The nanobody covered a surface made mostly of loops on alkylated DNA repair protein alkB homolog 8 from Eucestoda, where acidic side chains bordered a tryptophan and several aliphatic residues.

Target sequence: MDFLKTQPEDAWGADVGCGNGKYLLALHKARSPLLPLLASDASVNLARTVRRRGFDVVVANLLALPYRSGILDFFICIAVLHHLSTPERRIDGIRKLADLLRVGGQGLIQVWAKKQNWKGKTAVYIQKNTSQSNTDSSSGSDAGPTRKPVFEGLTLPIQKPRTPFVASDVLLPWKAKENKGQREQSTEAEANRYYHVFEEGELEALINQVPCLCIQSSVYEQGNWSIIVRKTVS

Starting nanobody: EVQLVESGGGLVQTGDSLRLSCAASGSNVSSYSMAWFRQAPGKQRELVARVRSSGRTLYADFAKVRFTISRDTAKQTVYLQMSSLRPEDTAVYYCAVLHNYKFYWGQGTQVTVSS

Backbone model:
Amino acid sequence: MDFLKTQPEDAWGADVGCGNGKYLLALHKARSPLLPLLASDASVNLARTVRRRGFDVVVANLLALPYRSGILDFFICIAVLHHLSTPERRIDGIRKLADLLRVGGQGLIQVWAKKQNWKGKTAVYIQKNTSQSNTDSSSGSDAGPTRKPVFEGLTLPIQKPRTPFVASDVLLPWKAKENKGQREQSTEAEANRYYHVFEEGELEALINQVPCLCIQSSVYEQGNWSIIVRKTVS
Amino acid sequence: EVQLVESGGGLVQTGDSLRLSCAASGSNVSSYSMAWFRQAPGKQRELVARVRSSGRTLYADFAKVRFTISRDTAKQTVYLQMSSLRPEDTAVYYCAVLHNYKFYWGQGTQVTVSS
């Protein structure tokens, strides 16, 4: 939230990977005049595409809008890069984010941390999963036999809720059908989702592979690594 | 809700000057950035210049020497003063404002620079 307050009221910004409008709502509450965020009729289709294809498609579609890249004062990119499956894809995503910015523009990048109880703080992932006891909580009957789905040719562990991450690359089940029963499940809600949870310093190392960006700040906050970057050259 | 109307385009010769105007109506846009974009045939629409509500300006590299953006907030009007025009400046020029989470565009005004 503080990052958005540092931007001018008439700044041009993008919420890359916006799925629920949470940060647009926070922006409304933080400023009396609206801070413009890039939105288009493609936003609904873009959100659907992001769920299927990941970050690469989102950035490419933003760049394919009817104007040239490099015009934004800022972006926010929250909970996106940790769904990209390789370091190369993450670096390419960061490079495409940098392409959105004018020189002097800033970006906020936030990803899930592997270490969820770092420096004595309770992580958001652990707290949020307190009410999601739907995954495998009773399935550990014997041998701890986690069924191992394949993702991109790799067998990955399914992460149990309310437990420390067992690996940097995990699958998390996402299911809405068991929690409520009042609504039918969404078709997008059924699959295990890939997560790469980040070690300390890992996101910085990826950003450092993009020479036009300079790290302005780097913090651990509530189970996330949050980094503000600035575009220093074209 | 926000409507933008460009004017001032036309056919001119290399080296001429031209002033574009864009009038905004329907909502008060005085607290928002306003901008000029251009689109040549077969090319992407590109930013020419932007003026913030504070009066601060931003120019594309091709424009920063020859073009000047300004605004009259009382008239809700943004101007683009173009000098030393070249054939490569030939394009449809669009006024834009980012308001209510989307870009509003005018219908454009044609600028044609003959050699």
């Amino acid at each position: 939230m503080d990052f958005l307050k540092t931007q001018p009221e008439d700044a041009w910004g993008a919420d890359v990977g916006c799925g629920n409008g949470k940060y647009l709502l926070a922006l409304h509450k933080a400023r009396s005049p609206l801070l413009p965020l890039l939105a288009s009729d493609a936003s609904v289709n873009l959100a659907r595409t992001v769920r299927r294809r990941g970050f690469d498609v989102v950035v490419a579609n933003l760049l394919a809008l009817p104007y040239r890249s490099g015009i934004l004062d800022f972006f926010i990119c929250i909970a996106v890069l940790h769904h990209l499956s390789t370091p190369e894809r993450r670096i390419d995503g960061i490079r495409k984010l940098a392409d959105l910015l004018r020189v002097g523009g800033q970006g906020l990048i936030q990803v899930w941390a592997k270490k969820q109880n770092w420096k004595g703080k309770t992580a958001v992932y652990i707290q949020k999963n307190t009410s999601q006891s739907n995954t495998d909580s009773s399935s550990g009957s014997d041998a701890g036999p986690t069924r191992k789905p394949v993702f991109e040719g790799l067998t990955l562990p399914i992460q149990k809720p309310r437990t420390p991450f067992v690996a940097s690359d995990v699958l998390l089940p996402w299911k809405a059908k068991e929690n409520k029963g009042q609504r039918e499940q969404s078709t997008e809600a059924e699959a295990n989702r890939y997560y790469h949870v980040f070690e300390e310093g890992e996101l910085e190392a990826l950003i450092n592979q993009v020479p036009c960006l300079c790290i302005q700040s780097s913090v651990y906050e509530q189970g996330n690594w949050s980094i503000i970057v600035r575009k220093t050259v074209s | 809700e926000v409507q933008l109307v460009e004017s001032g385009g036309g056919l001119v010769q290399t080296g001429d000057s031209l002033r574009l105007s864009c009038a905004a109506s329907g909502s008060n846009v005085s607290s928002y950035s306003m901008a000029w974009f251009r689109q040549a045939p077969g090319k992407q629409r590109e930013l020419v210049a932007r003026v913030r509500s504070s009066g601060r300006t931003l120019y594309a590299d091709f424009a920063k020497v020859r073009f000047t953006i300004s605004r009259d907030t009382a008239k809700q009007t943004v101007y683009l003063q173009m000098s030393s025009l070249r054939p490569e400046d030939t394009a449809v020029y669009y006024c834009a404002v980012l308001h209510n989470y989307k870009f509003y565009w005018g219908q454009g005004t044609q600028v044609t620079v003959s050699s």

Numbering is sequential along each chain, not by an antibody scheme. Initially, binder Ser33, Arg50, Arg52 and Ser53 engaged target Asp10, while binder Phe37, Leu47, Leu98 and Phe103 lay against target Trp12. All structures and outcomes here are model predictions, untested by experiment. Each design was compared with the working design, the best obtained up to that point.

Changing arginine 56 to serine and asparagine 100 to arginine reduced predicted binding. Neither original residue held a steady contact, and the new arginine only grazed target His28, Pro36 and Leu37. Binder Tyr101 lost contact with target Leu24, but neither edit could be blamed individually.

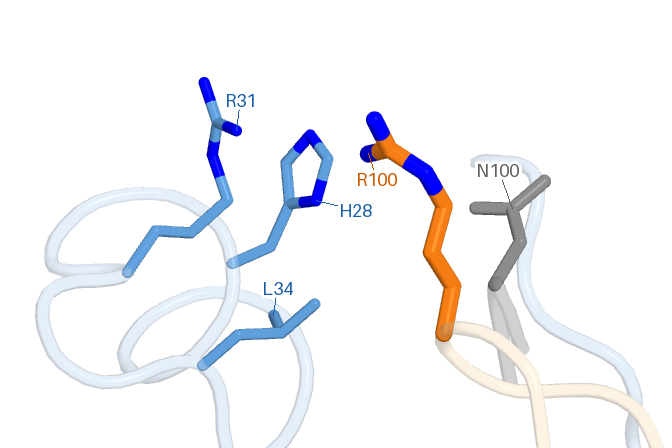
Asparagine 100 to arginine, with the old side chain gray, the new one orange, and target His28, Arg31 and Leu34 blue. Throughout, dashed lines are the polar contacts of just the one model drawn; the text counts only contacts that most of the models share.

With asparagine 100 to arginine and tyrosine 101 to serine, computed binding went down. The CDR3 tyrosine had rested against target Leu24, His28 and Leu37 and hydrogen-bonded to the histidine. Both replacements made only marginal contacts, suggesting that neither compensated for the missing ring.

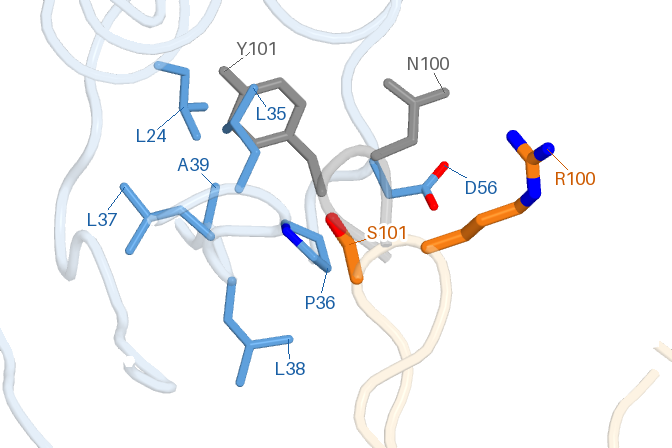
Tyrosine 101 to serine and asparagine 100 to arginine, near target Leu24, Pro36, Leu37 and Asp56.

Tyrosine 101 to serine alone made the modelled interaction much weaker. Serine scarcely reached target Leu38 and Asp56, the nanobody shifted, and binder Ser33 lost its hydrogen bonds to target Asp10. The large side chain may therefore have helped position the whole binder.

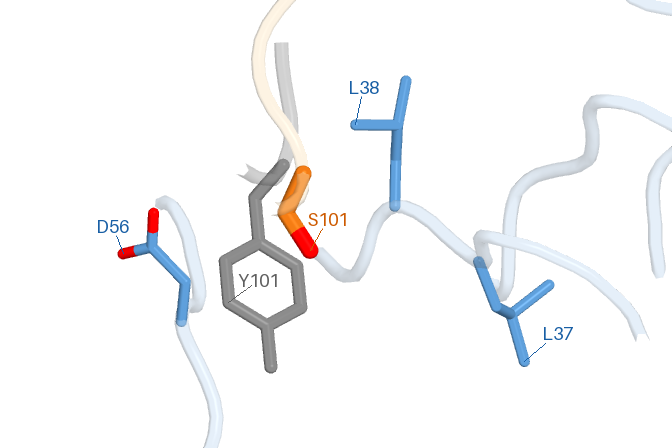
Tyrosine 101 to serine beside target Leu37, Leu38 and Asp56, with the old binder overlaid on the new pose.

Predicted affinity decreased with arginine 52 to tyrosine and phenylalanine 103 to tyrosine. In a shifted pose, binder Tyr52 lay against target Pro8 and Asp10 but, being neutral, lacked the arginine's salt bridges to target Asp10 and Asp73. Binder Tyr103 still touched target Trp12 and Leu38. Either edit could have been responsible.

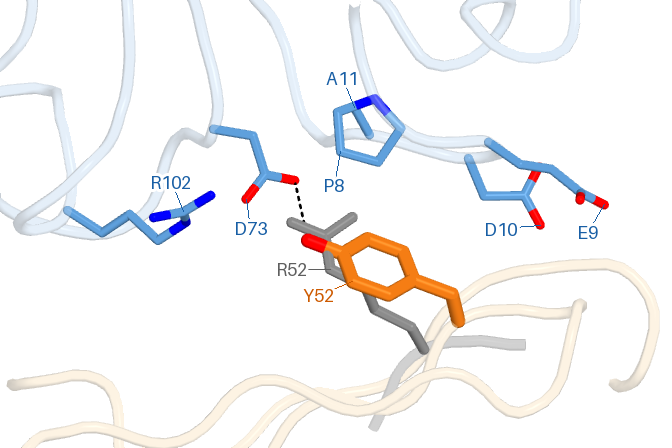
Arginine 52 to tyrosine, with target Pro8, Asp10, Asp73 and Arg102.

A design combining tyrosine 32 to isoleucine and tyrosine 101 to valine reduced predicted binding. Binder position 32 lost its faint contacts. The valine met target Pro36 and Asp56 instead of Leu24, His28 and Leu37, and had no hydroxyl for hydrogen bonding.

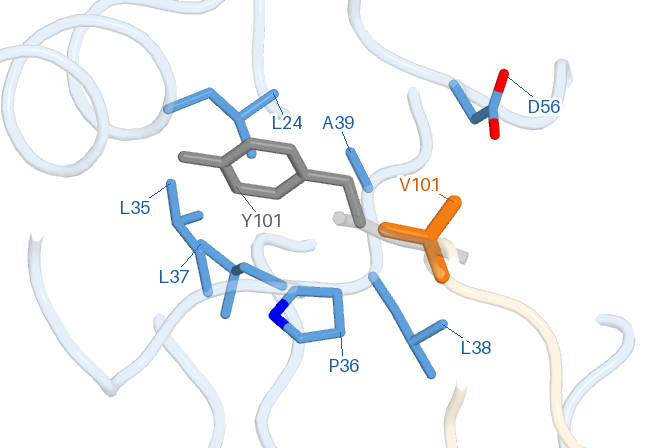
Tyrosine 101 to valine, with target Leu24, Pro36, Leu37 and Asp56.

Serine 33 to alanine was expected to hurt binding. Alanine still touched target Asp10, but the hydrogen bonds to that residue's side chain and backbone disappeared, as did contact with target Trp12, and the pose moved. This small CDR1 hydroxyl probably helped anchor the acidic loop.

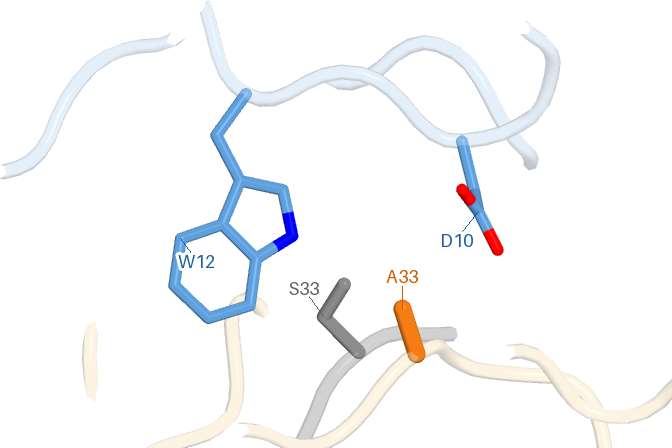
Serine 33 to alanine, beside target Asp10 and Trp12.

Computed binding went down with tyrosine 101 to glutamine. Although able to form hydrogen bonds, glutamine merely brushed target Leu37, Leu38, Phe55 and Asp56. A flexible polar chain was apparently a poor substitute for a broad aromatic face.

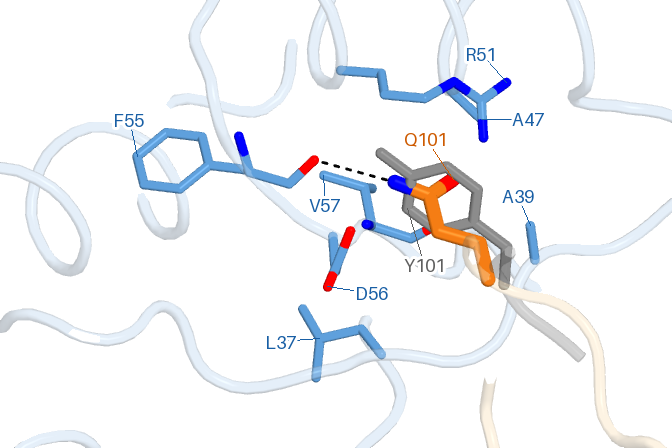
Tyrosine 101 to glutamine near target Leu37, Phe55 and Asp56, with the old binder overlaid on the new pose.

Arginine 50 to lysine improved predicted binding and was carried into the working design. Lysine kept the contact with target Trp12 and the salt bridge to Asp73, but not the hydrogen bond to the Asp10 backbone. The pose shifted, bringing binder Leu47 against target Arg102, while binder Arg52 lost both salt bridges. The smaller charged group may have allowed a better overall fit, although the contacts did not clearly explain the gain.

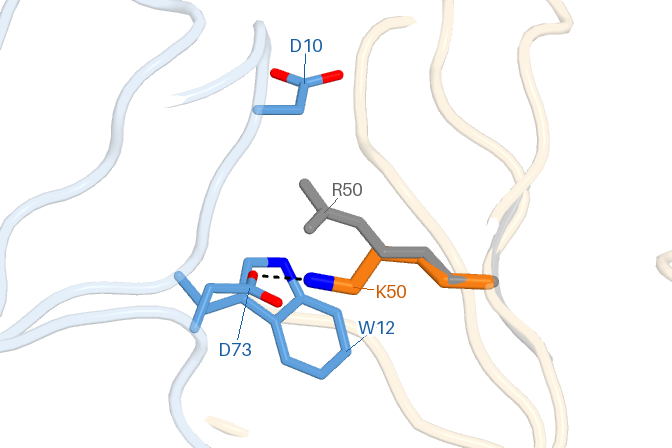
Arginine 50 to lysine near target Asp10, Trp12 and Asp73, with the old binder overlaid on the new pose.

Leucine 98 to isoleucine together with tyrosine 101 to valine sharply decreased predicted affinity. The leucine had touched target Trp12, Pro36 and Leu38, and the tyrosine by then lay against target Pro36 and Asp56. Two beta-branched residues may have disrupted this packing, but the complex could not be modelled reliably enough to tell.

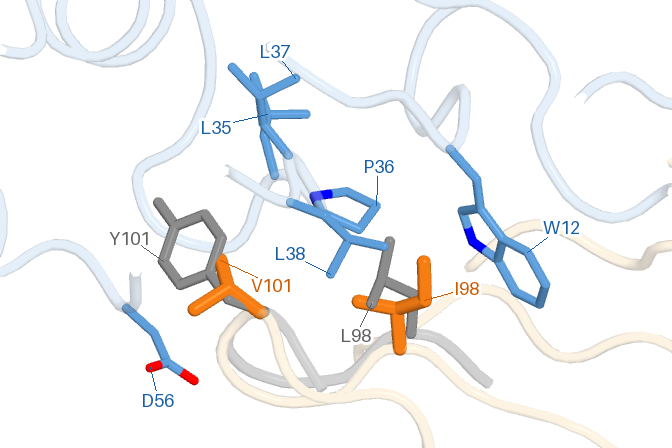
Leucine 98 to isoleucine and tyrosine 101 to valine, with target Trp12, Pro36, Leu38 and Asp56.

After serine 33 to arginine, the modelled interaction became far weaker. Serine had hydrogen-bonded to target Asp10 and touched Trp12, whereas the edited nanobody had no dependable placement. Arginine was plausibly too bulky here, despite a charge complementary to the aspartate.

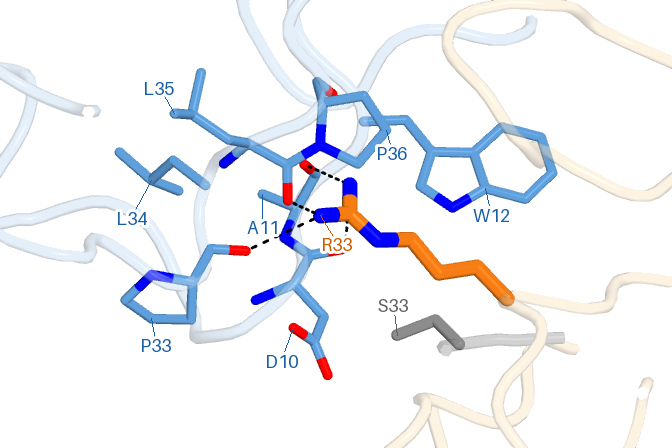
Serine 33 to arginine, with target Asp10, Trp12 and Pro36.

Lysine 102 to leucine reduced predicted binding. The lysine had no stable partner, and leucine only skimmed target Asp56, so the contacts offered little explanation. Removing a positive charge near an acidic residue may have contributed.

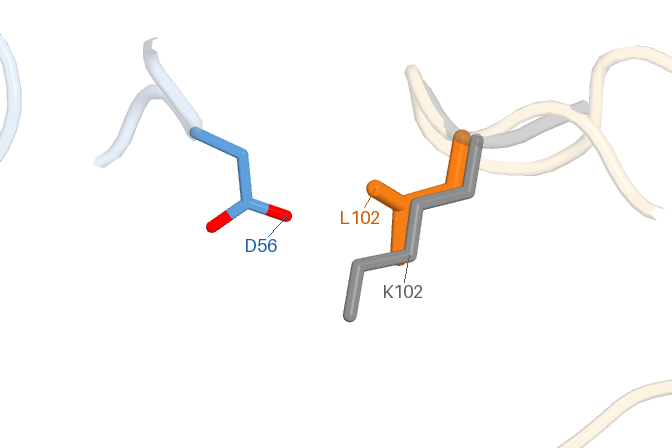
Lysine 102 to leucine, near target Asp56.

With arginine 52 to serine and phenylalanine 103 to isoleucine, computed binding went up, and both edits entered the working design. The arginine had touched target Pro8 and bonded to the Glu9 backbone; serine hydrogen-bonded to target Glu9 and nestled against it and Asp10. Isoleucine retained target Trp12 but gave up Leu38, Ile71 and Leu72. Elsewhere, target Trp12 gained contact with binder Ala96 and exchanged packing against binder Ser33 for a hydrogen bond, while binder Tyr32 met target Pro36. Smaller side chains perhaps let the loops settle closer, though neither edit was tested alone.

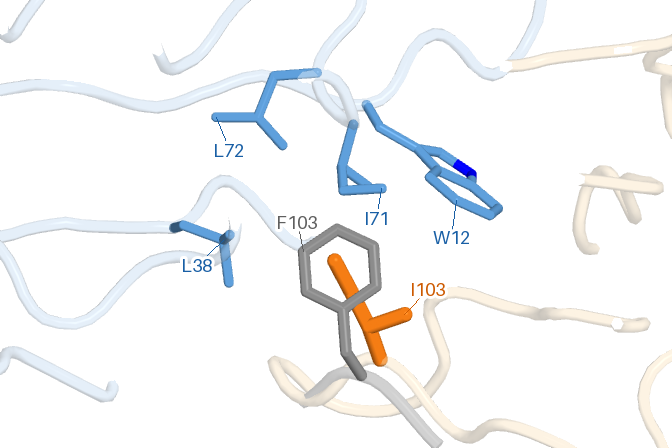
Phenylalanine 103 to isoleucine, with target Trp12, Leu38, Ile71 and Leu72.

Leucine 98 to proline weakened the modelled interaction. Proline preserved the contacts with target Trp12 and Pro36, but binder Tyr32 and Tyr101 parted from target Pro36 and Asp56, respectively. Its constrained backbone may have displaced neighbouring residues.

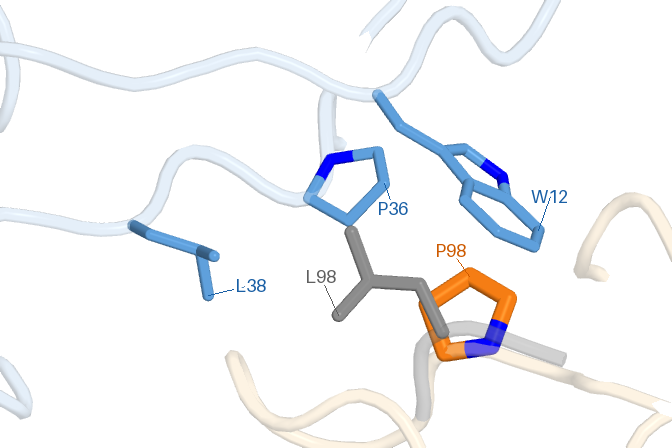
Leucine 98 to proline, beside target Trp12, Pro36 and Leu38.

Serine 52 to threonine with tyrosine 101 to methionine greatly decreased predicted affinity. Threonine touched target Asp10 but lost the hydrogen bond to Glu9. Methionine met target Phe55 in place of Pro36, Leu37 and Asp56, and binder Ile103 left target Trp12. Losses in both CDR2 and CDR3 probably mattered, but their shares could not be separated.

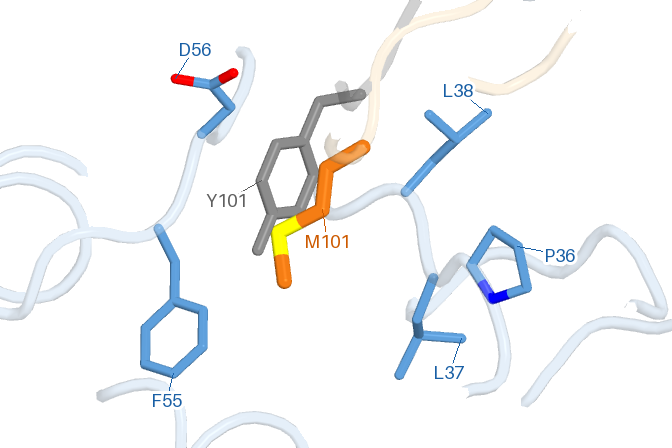
Tyrosine 101 to methionine, with target Pro36, Leu37, Phe55 and Asp56.

The best design overall carried arginine 50 to lysine, arginine 52 to serine and phenylalanine 103 to isoleucine. Its predicted binding was greatly improved over the start, and its interface was modelled with confidence.

Final nanobody: EVQLVESGGGLVQTGDSLRLSCAASGSNVSSYSMAWFRQAPGKQRELVAKVSSSGRTLYADFAKVRFTISRDTAKQTVYLQMSSLRPEDTAVYYCAVLHNYKIYWGQGTQVTVSS

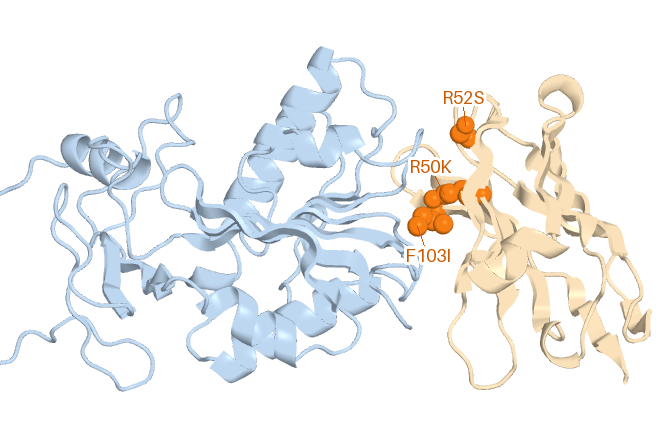
The final complex, with the target pale blue, the binder pale orange, and side chains differing from the start as orange spheres.

Overall, the predictions favoured a binder that enclosed target Trp12 with nonpolar side chains, here Ala35, Phe37, Ala96, Leu98 and Ile103, while binder Lys50 paired with target Asp73. The target's acidic Glu9 and Asp10 were suited by small hydrogen-bonding serines at binder positions 33, 52, 53 and 54, supported by a salt bridge from binder Arg56. Tyrosine was preferred at binder position 101, against target Pro36, Leu37 and Asp56; every design replacing it fared worse. The predictions also argued against alanine or arginine at binder position 33, proline at 98 and leucine at 102.